Design review: a minibinder against a response regulator receiver protein

The starting design is an 86-residue minibinder that lays two helices against its target, a response regulator receiver protein. All structures here are computed, and every statement about binding comes from a prediction for the interface, with nothing measured.

Target sequence: MNKTEILVVGRHEQILETVVRLINNNPEWHGVGALTNAEAIQLFNHEVFDLVLLSSGIDKTEENDLRAYFIDHRPNTLIVQHYGGGSGLLTAEIYEALKNKQ

Starting binder sequence: SPMAQEALILLEDLESSLKNFKEYVRRSKGAKEIIEMFEDFYDVHVEELEDMIDEMEEEGDPEAEELEEYLEELKDMYKDIEKELQ

Predicted starting complex, target first:
Amino acid sequence: MNKTEILVVGRHEQILETVVRLINNNPEWHGVGALTNAEAIQLFNHEVFDLVLLSSGIDKTEENDLRAYFIDHRPNTLIVQHYGGGSGLLTAEIYEALKNKQ
Amino acid sequence: SPMAQEALILLEDLESSLKNFKEYVRRSKGAKEIIEMFEDFYDVHVEELEDMIDEMEEEGDPEAEELEEYLEELKDMYKDIEKELQ
């Protein structure tokens, strides 16, 4: 089974758990969540992700630091930033980003 | 209370998500897959919030009623968006 590997970075535990659960309900996707930059970086270095989703609650400085790290280490990493407020369209943003990768 | 604070965070996330979804639907008719993904998100958040509010009511938390009213307003907002999809 060759699933799309997705790293979700967020700051609120319960919201992150919901987003990861929704991702894992898709049989073609596998999601893992991180609540801190340090955790996100450790996961990113430990396995290969097709997509990194930066969710709400991450301030601009932290977002820029993560983006710089991921691109510097794997320039082809697809990074999706949260689109607007709230977490409800995060899985839709993943879907659209993967569609447009082609 | 700690549960009331957590429920409020989820309510605010749901409200922001509903506003974004309303704009998405208004600007386009929305792709079926995206609408279904949002419905799943909505259902999960509402279920979690209802469970939290029920627990608050059982414990006599005075904030439960206000949070329930907020959730009902968001449910109404979702119903209005659904009408635009039909």
């Amino acid at each position: 089974m060759n699933k799309t590997e997705i790293l979700v970075v967020g700051r609120h535990e319960q919201i992150l758990e919901t987003v990861v659960r929704l991702i894992n309900n898709n049989p073609e996707w596998h999601g893992v969540g991180a609540l801190t930059n340090a955790e996100a970086i450790q996961l990113f270095n430990h396995e290969v992700f097709d997509l990194v989703l930066l969710s709400s609650g991450i301030d601009k400085t932290e977002e820029n630091d993560l983006r710089a790290y991921f691109i510097d280490h794997r320039p082809n990493t697809l990074i999706v930033q949260h689109y607007g407020g709230g977490s409800g369209l995060l899985t839709a943003e993943i879907y659209e980003a993967l569609k447009n990768k082609q | 209370s700690p549960m009331a604070q957590e429920a409020l965070i989820l309510l605010e996330d749901l409200e922001s998500s509903l506003k974004n979804f309303k704009e998405y639907v208004r600007r386009s008719k929305g792709a079926k897959e995206i609408i279904e993904m949002f419905e799943d998100f909505y259902d999960v958040h509402v279920e979690e919030l209802e469970d939290m509010i029920d627990e608050m009511e059982e414990e006599g938390d005075p904030e439960a009623e206000e949070l329930e009213e907020y959730l009902e307003e968001l449910k109404d907002m979702y119903k209005d968006i659904e009408k635009e999809l039909q």

Binder helix 1 follows the target's glycine-rich loop, G84 to G88, where binder D13, S17 and N20 hydrogen bond to the backbone. Nearer the start of that helix, E6, I9 and L10 meet target H12, Q14 and I15. Helix 2 supplies most of the nonpolar surface. Its E33, I34 and M37 lie along the target helix bearing A92 and Y95, F38 and F41 gather around target G88, and V44 and H45 rest against target T18. Binder E48 forms a salt bridge with target R21. Each candidate makes its mutations in the reference, meaning the best binder so far.

1. I34->L, in helix 2, is predicted to weaken binding. Leucine stays on target A92 but trades E96 for Y95, and binder F38 loses touch with target L89. The two side chains are equal in size, so the position of the branch probably matters. The starting design remains the reference.

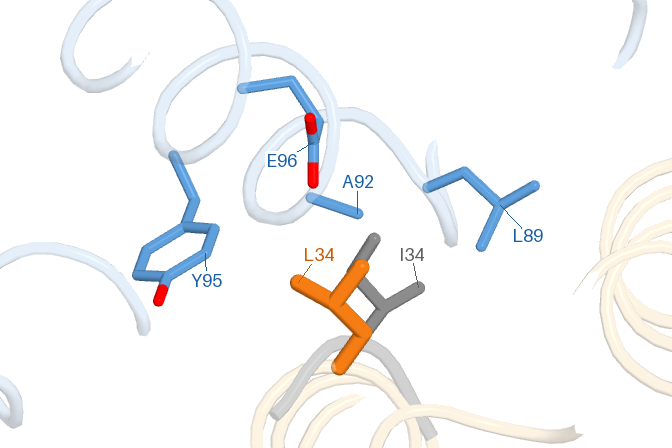
I34->L beside target L89, A92, Y95 and E96, with the old side chain gray, the new one orange and target residues blue. Throughout, dashed lines are the polar contacts of just the one model drawn; the text follows the consensus of the predictions, so the two can differ.

2. L10->T with F38->N is predicted to impair binding severely. In the reference, L10 leans on target Q14 and I15, and F38 covers target G88 and L89. The candidate cannot be placed reliably on the target. Replacing nonpolar side chains with smaller polar ones is a plausible cause, though neither mutation can be singled out.

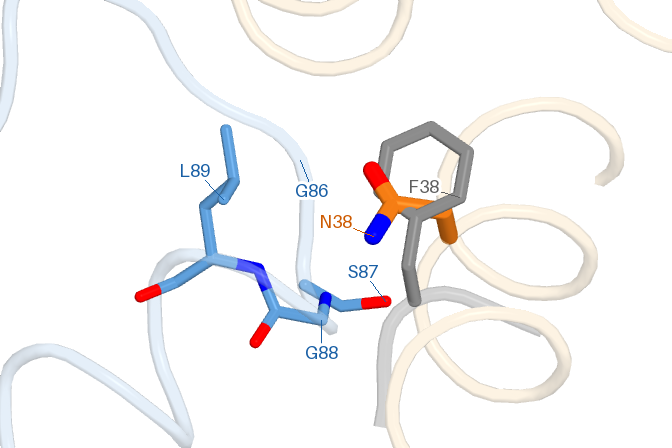
F38->N with target G86, S87, G88 and L89.

3. The pair M37->I and F41->Y underperforms in silico. I37 keeps methionine's contacts with target T91 and Y95 and adds A92. Y41 holds target L22 and G88 but gives up S87, while binder V44 leaves target T18. These shifts suggest that helix 2 sits less well.

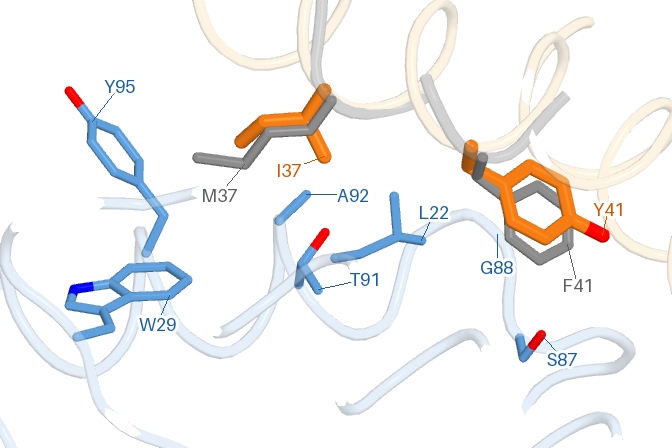
M37->I and F41->Y among target L22, S87, G88, T91, A92 and Y95.

4. M37->I alone is predicted to destabilize the complex greatly. No dependable binding arrangement emerges. Flexible methionine may fit against target T91 and Y95 in a way that shorter, beta-branched isoleucine cannot. Since candidate 3 suffers less, tyrosine at binder position 41 appears to soften the damage.

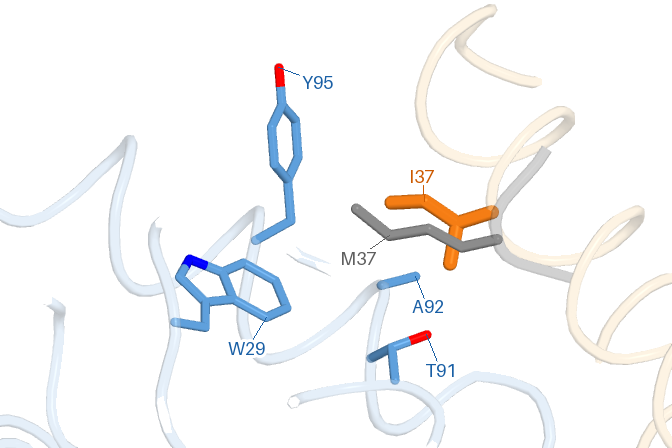
M37->I near target W29, T91, A92 and Y95.

5. F41->Y with V44->I is predicted to improve binding. Y41 again touches target L22 and G88 without S87. Where valine reaches only target T18, the longer I44 also meets R21 and L22. Fuller coverage of that target helix may help, although the two mutations are not separated here. Both enter the new reference.

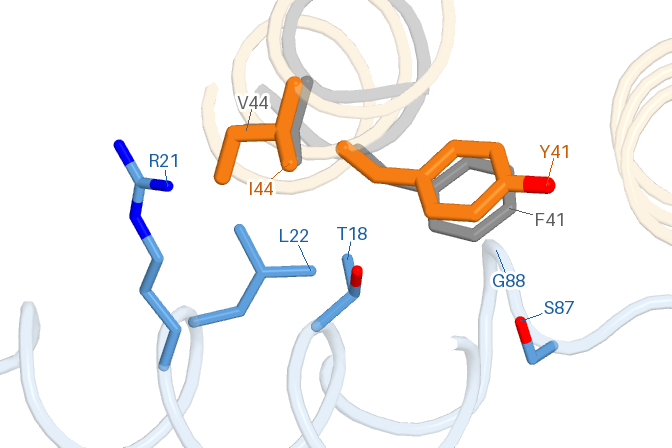
F41->Y and V44->I with target T18, R21, L22, S87 and G88.

6. Combining L10->G and Y41->W is predicted to strengthen binding. Glycine gives up leucine's contacts with target Q14 and I15, and binder M37 slips off target T91. Tryptophan keeps target L22 and G88 and regains S87. Its broad ring may bridge the target's helix and loop better, but the credit belongs to the pair, and both are carried forward.

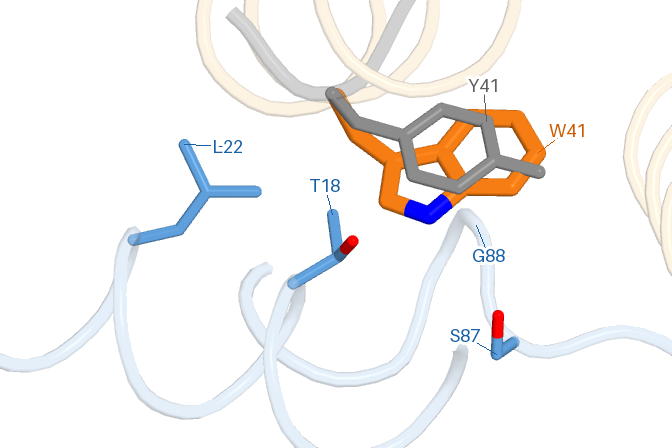
Y41->W beside target T18, L22, S87 and G88.

7. With N20->F and I44->V, the candidate underperforms in silico by a wide margin. F20 lies against target G84 and G85 but cannot make asparagine's hydrogen bond to the G85 backbone. V44 retains target T18 and loses L22. Either loss could matter, and a salt bridge regained between binder E48 and target R21 does not make up the difference.

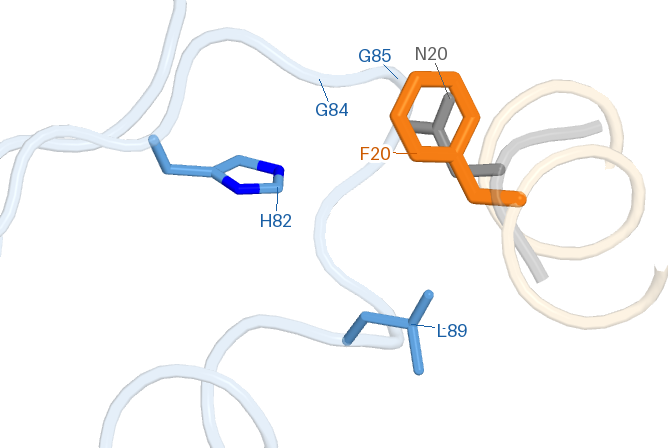
N20->F with target H82, G84, G85 and L89.

8. F38->H together with W41->H is predicted to weaken binding sharply. H38 only grazes target G88 and L89, which phenylalanine covers. H41 keeps tryptophan's partners and hydrogen bonds to target S87 and the G88 backbone. Binder N20, H45 and E48 also gain contacts. The added interactions seem a poor exchange for large nonpolar rings, perhaps because histidine is costly to remove from water.

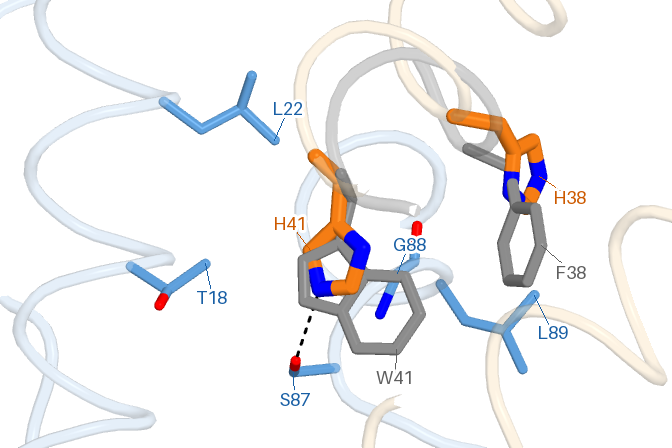
F38->H and W41->H among target T18, L22, S87, G88 and L89.

9. S17->H plus W41->Q is predicted to destabilize the complex severely, leaving no trustworthy model of the contacts. In the reference, the small S17 hydrogen bonds to the backbone of target S87 and G88, residues that binder W41 also touches. Histidine may crowd this loop, and glutamine lacks the flat surface of the ring.

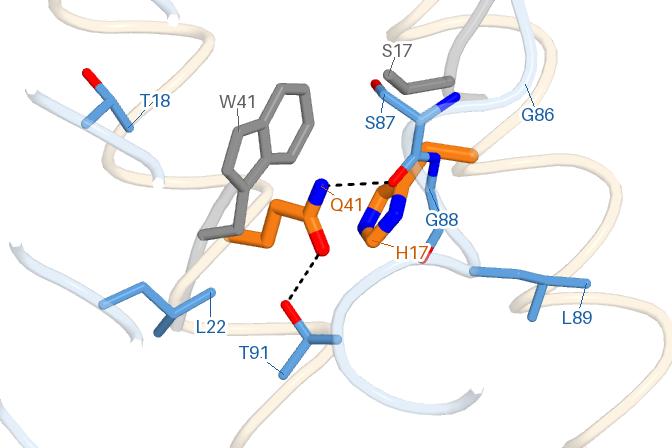
S17->H and W41->Q near target L22, G86, S87, G88 and L89.

10. I34->M is predicted to impair binding. Methionine keeps target A92 and E96 but loses Y95, which isoleucine touches in the current reference. Binder E48 again pairs with target R21. A stiffer, beta-branched side chain probably suits the patch around A92 better.

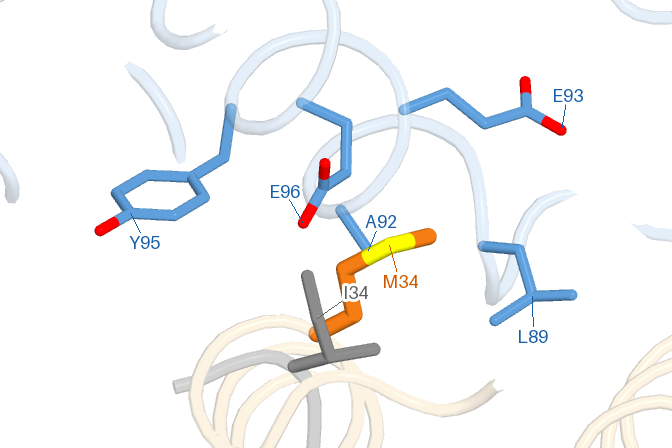
I34->M with target L89, A92, E93, Y95 and E96.

11. The candidate carrying S17->I and W41->S heavily underperforms in silico. Its position on the target is too uncertain to assign contacts. Isoleucine has no hydroxyl to offer the backbone of target S87 and G88, and serine is presumably too short to span from that loop to target L22. Either change could be responsible.

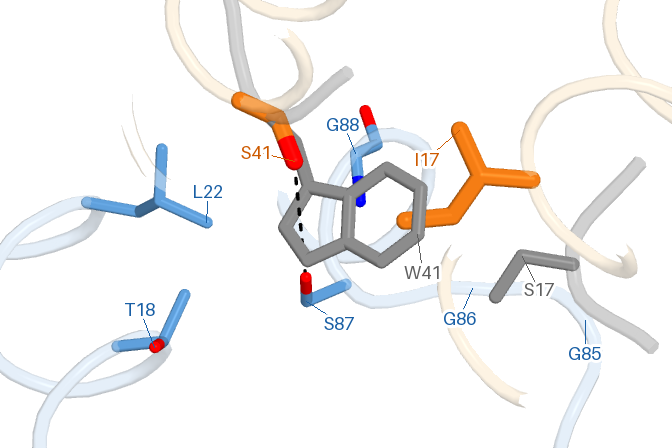
S17->I and W41->S beside target L22, G85, G86, S87 and G88.

12. M37->I with I44->D is predicted to weaken binding greatly, and the binder finds no convincing placement. The reference sets M37 against target Y95 and I44 against target T18 and L22. Isoleucine at 37 already fares poorly alone, and aspartate may add a penalty by bringing a charge to a largely nonpolar patch.

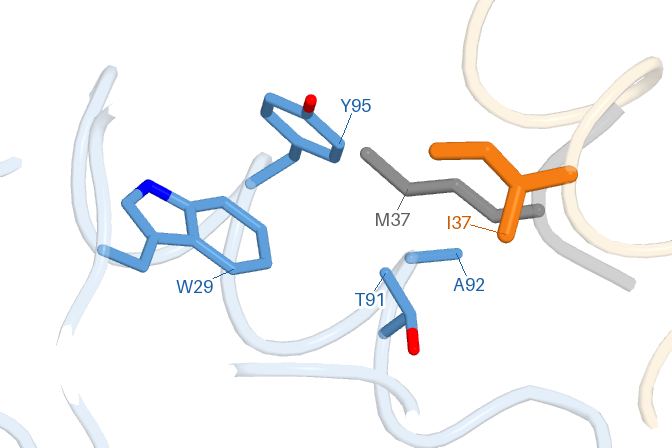
M37->I with target W29, T91, A92 and Y95.

13. I34->W is predicted to impair binding severely. Tryptophan holds target A92 and E96 and exchanges Y95 for E93. Elsewhere, binder F21, M37 and E48 gain target L89, T91 and R21, respectively. The contacts do not explain so large a drop, though the bulky ring may force the helices to sit differently.

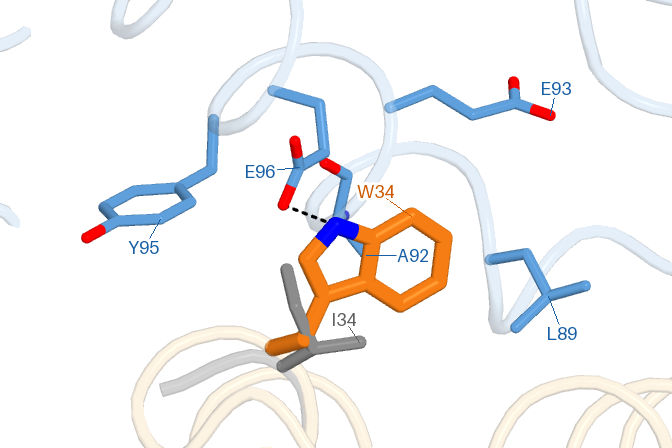
I34->W among target L89, A92, E93, Y95 and E96.

14. I34->S underperforms the reference in silico. Serine reaches only target A92, leaving Y95 and E96, although binder M37 gains target T91 and binder E48 pairs with target R21. With smaller, larger and similarly sized replacements all falling short, the site appears to favor isoleucine's particular shape.

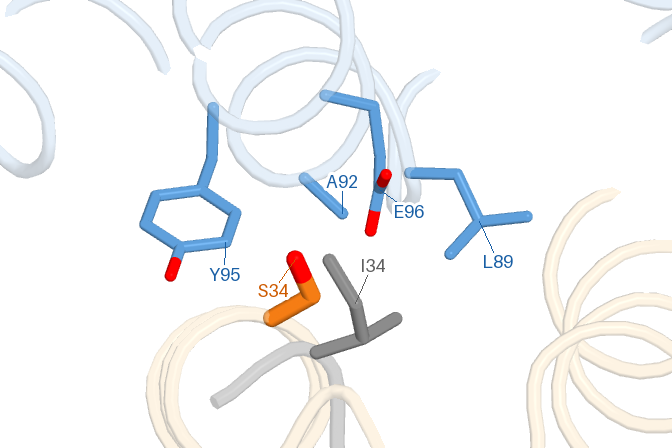
I34->S beside target L89, A92, Y95 and E96.

15. Together, D40->M and W41->S are predicted to destabilize the complex greatly. The model is too uncertain to show what either new side chain meets. In the reference, D40 only brushes target L22, whereas W41 covers target L22, S87 and G88. Losing the ring is the likelier cause, though this pair does not isolate it.

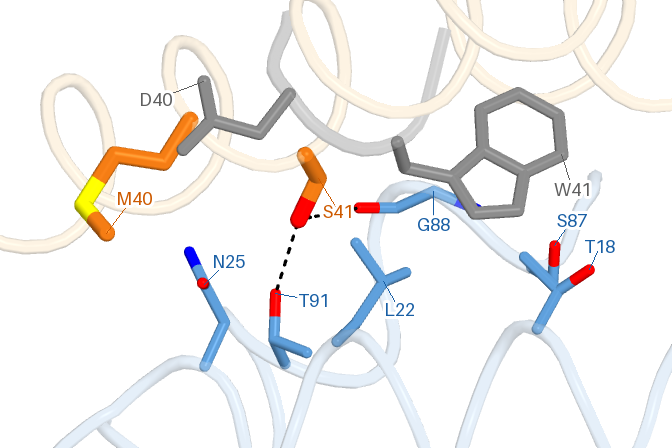
D40->M and W41->S near target T18, L22, N25, S87 and G88.

16. E48->N leaves predicted binding essentially unchanged. Asparagine preserves glutamate's hydrogen bond to target T18 and adds a contact with target Q14. A negative charge therefore seems unnecessary at this position. The reference keeps E48.

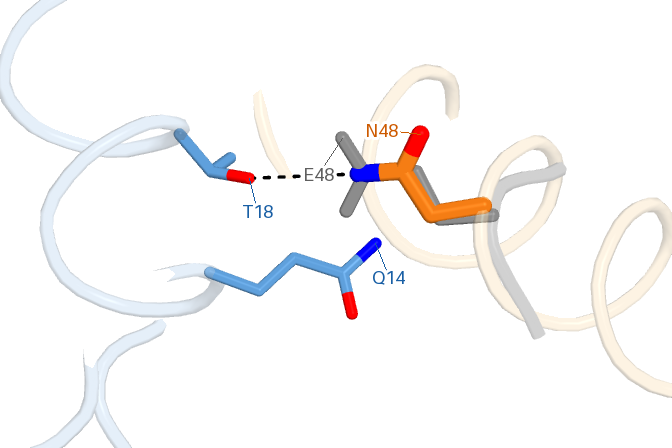
E48->N with target Q14 and T18.

17. D13->E with E33->H is predicted to weaken binding sharply. E13 retains aspartate's contacts with target I15, G86 and S87, including the hydrogen bonds to S87, and H33 still rests on target Y95. Only the contact between binder W41 and target S87 disappears, which hardly explains the size of the drop. A longer acid may fit the loop less comfortably, or the charge at binder position 33 may matter.

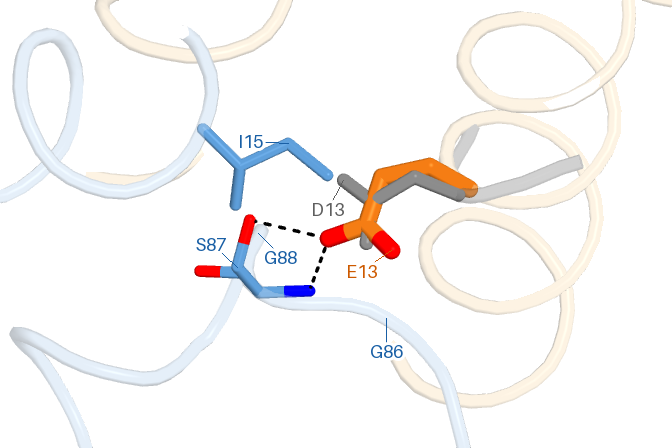
D13->E beside target I15, G86, S87 and G88.

18. G30->Y, in the loop between binder helices 1 and 2, is predicted to strengthen binding greatly. Glycine makes no consistent contact, whereas tyrosine lies against target Y95, E96 and K99. Binder Y24 also joins the interface, meeting target L89 and E93 and hydrogen bonding to E96, while binder I34 leaves target Y95. The new ring probably extends the interface by covering a target aromatic and the carbon stems of two charged side chains. This candidate becomes the reference.

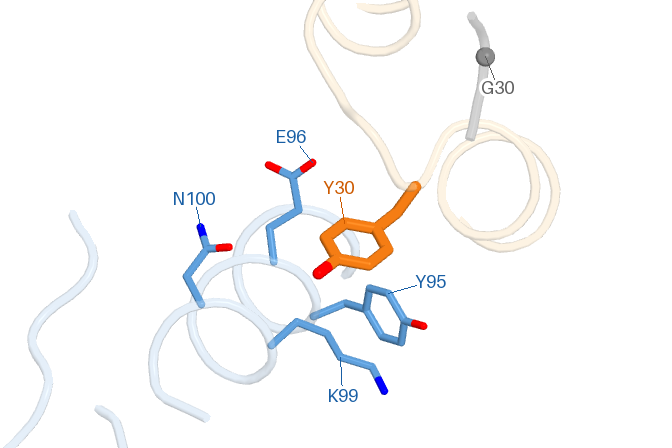
G30->Y with target Y95, E96, K99 and N100, the old binder superimposed on the new pose.

19. With E33->L and W41->Q, the candidate heavily underperforms in silico. L33 stays on target Y95. Q41 keeps target L22 and adds T91, but loses tryptophan's contacts with S87 and G88 and its hydrogen bond to S87. Binder E6 and I9 leave target H12, and binder Y30 leaves target Y95, while binder S17, F21 and E48 gain contacts. Such scattered changes suggest that the whole binder shifts, plausibly for lack of the ring at position 41.

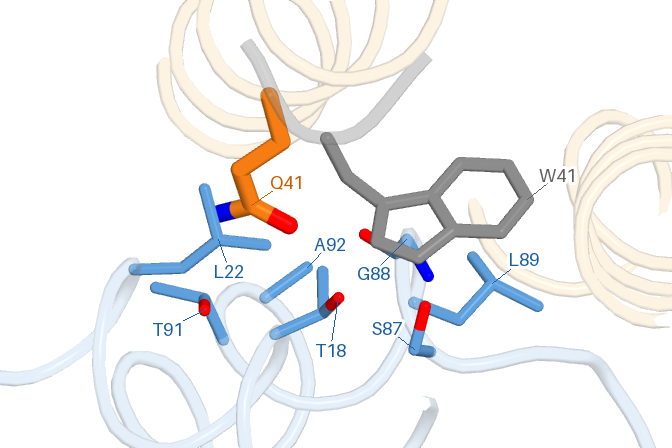
W41->Q among target L22, S87, G88, L89 and T91.

The best design is candidate 18, which carries L10->G, G30->Y, F41->W and V44->I relative to the start. It outperforms the starting design in silico by a wide margin, and its interface is predicted with confidence.

Final binder sequence: SPMAQEALIGLEDLESSLKNFKEYVRRSKYAKEIIEMFEDWYDIHVEELEDMIDEMEEEGDPEAEELEEYLEELKDMYKDIEKELQ

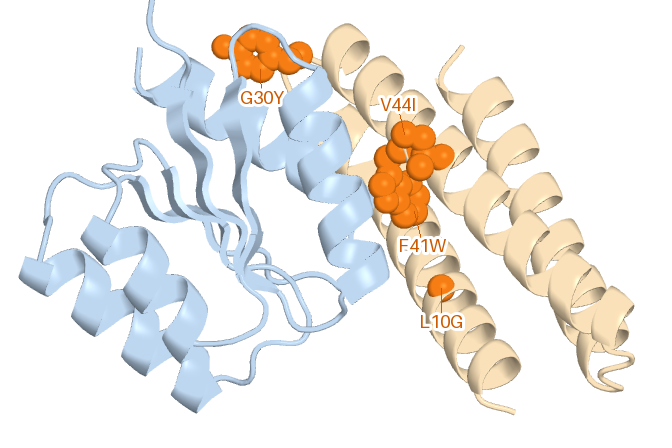
The final complex, with the target pale blue, the binder pale orange and side chains that differ from the start as orange spheres.

The predictions favor a binder that meets the target's glycine-rich loop with short polar side chains and covers the neighboring helices with nonpolar ones. Binder D13, S17 and N20 supply the hydrogen bonds to the loop backbone. Beside them, the favored core has phenylalanine at 38 over target G88 and L89, a large aromatic such as tryptophan at 41 between the loop and target L22, and isoleucine at 44 against target T18, R21 and L22. All these positions are changed only in paired mutations, so their separate roles are inferred. Single mutations give firmer support to isoleucine at 34, methionine over isoleucine at 37, and tyrosine at 30, which reaches target Y95, E96 and K99 and brings the largest predicted gain.

The predictions disfavor small or polar replacements for the rings at 38 and 41, a bulky ring at 34, and candidates that enlarge the loop-binding side chains or put an acid at 44. The edge near target Q14 looks more forgiving: binder position 48 accepts a neutral amide, and the best design has no side chain at position 10.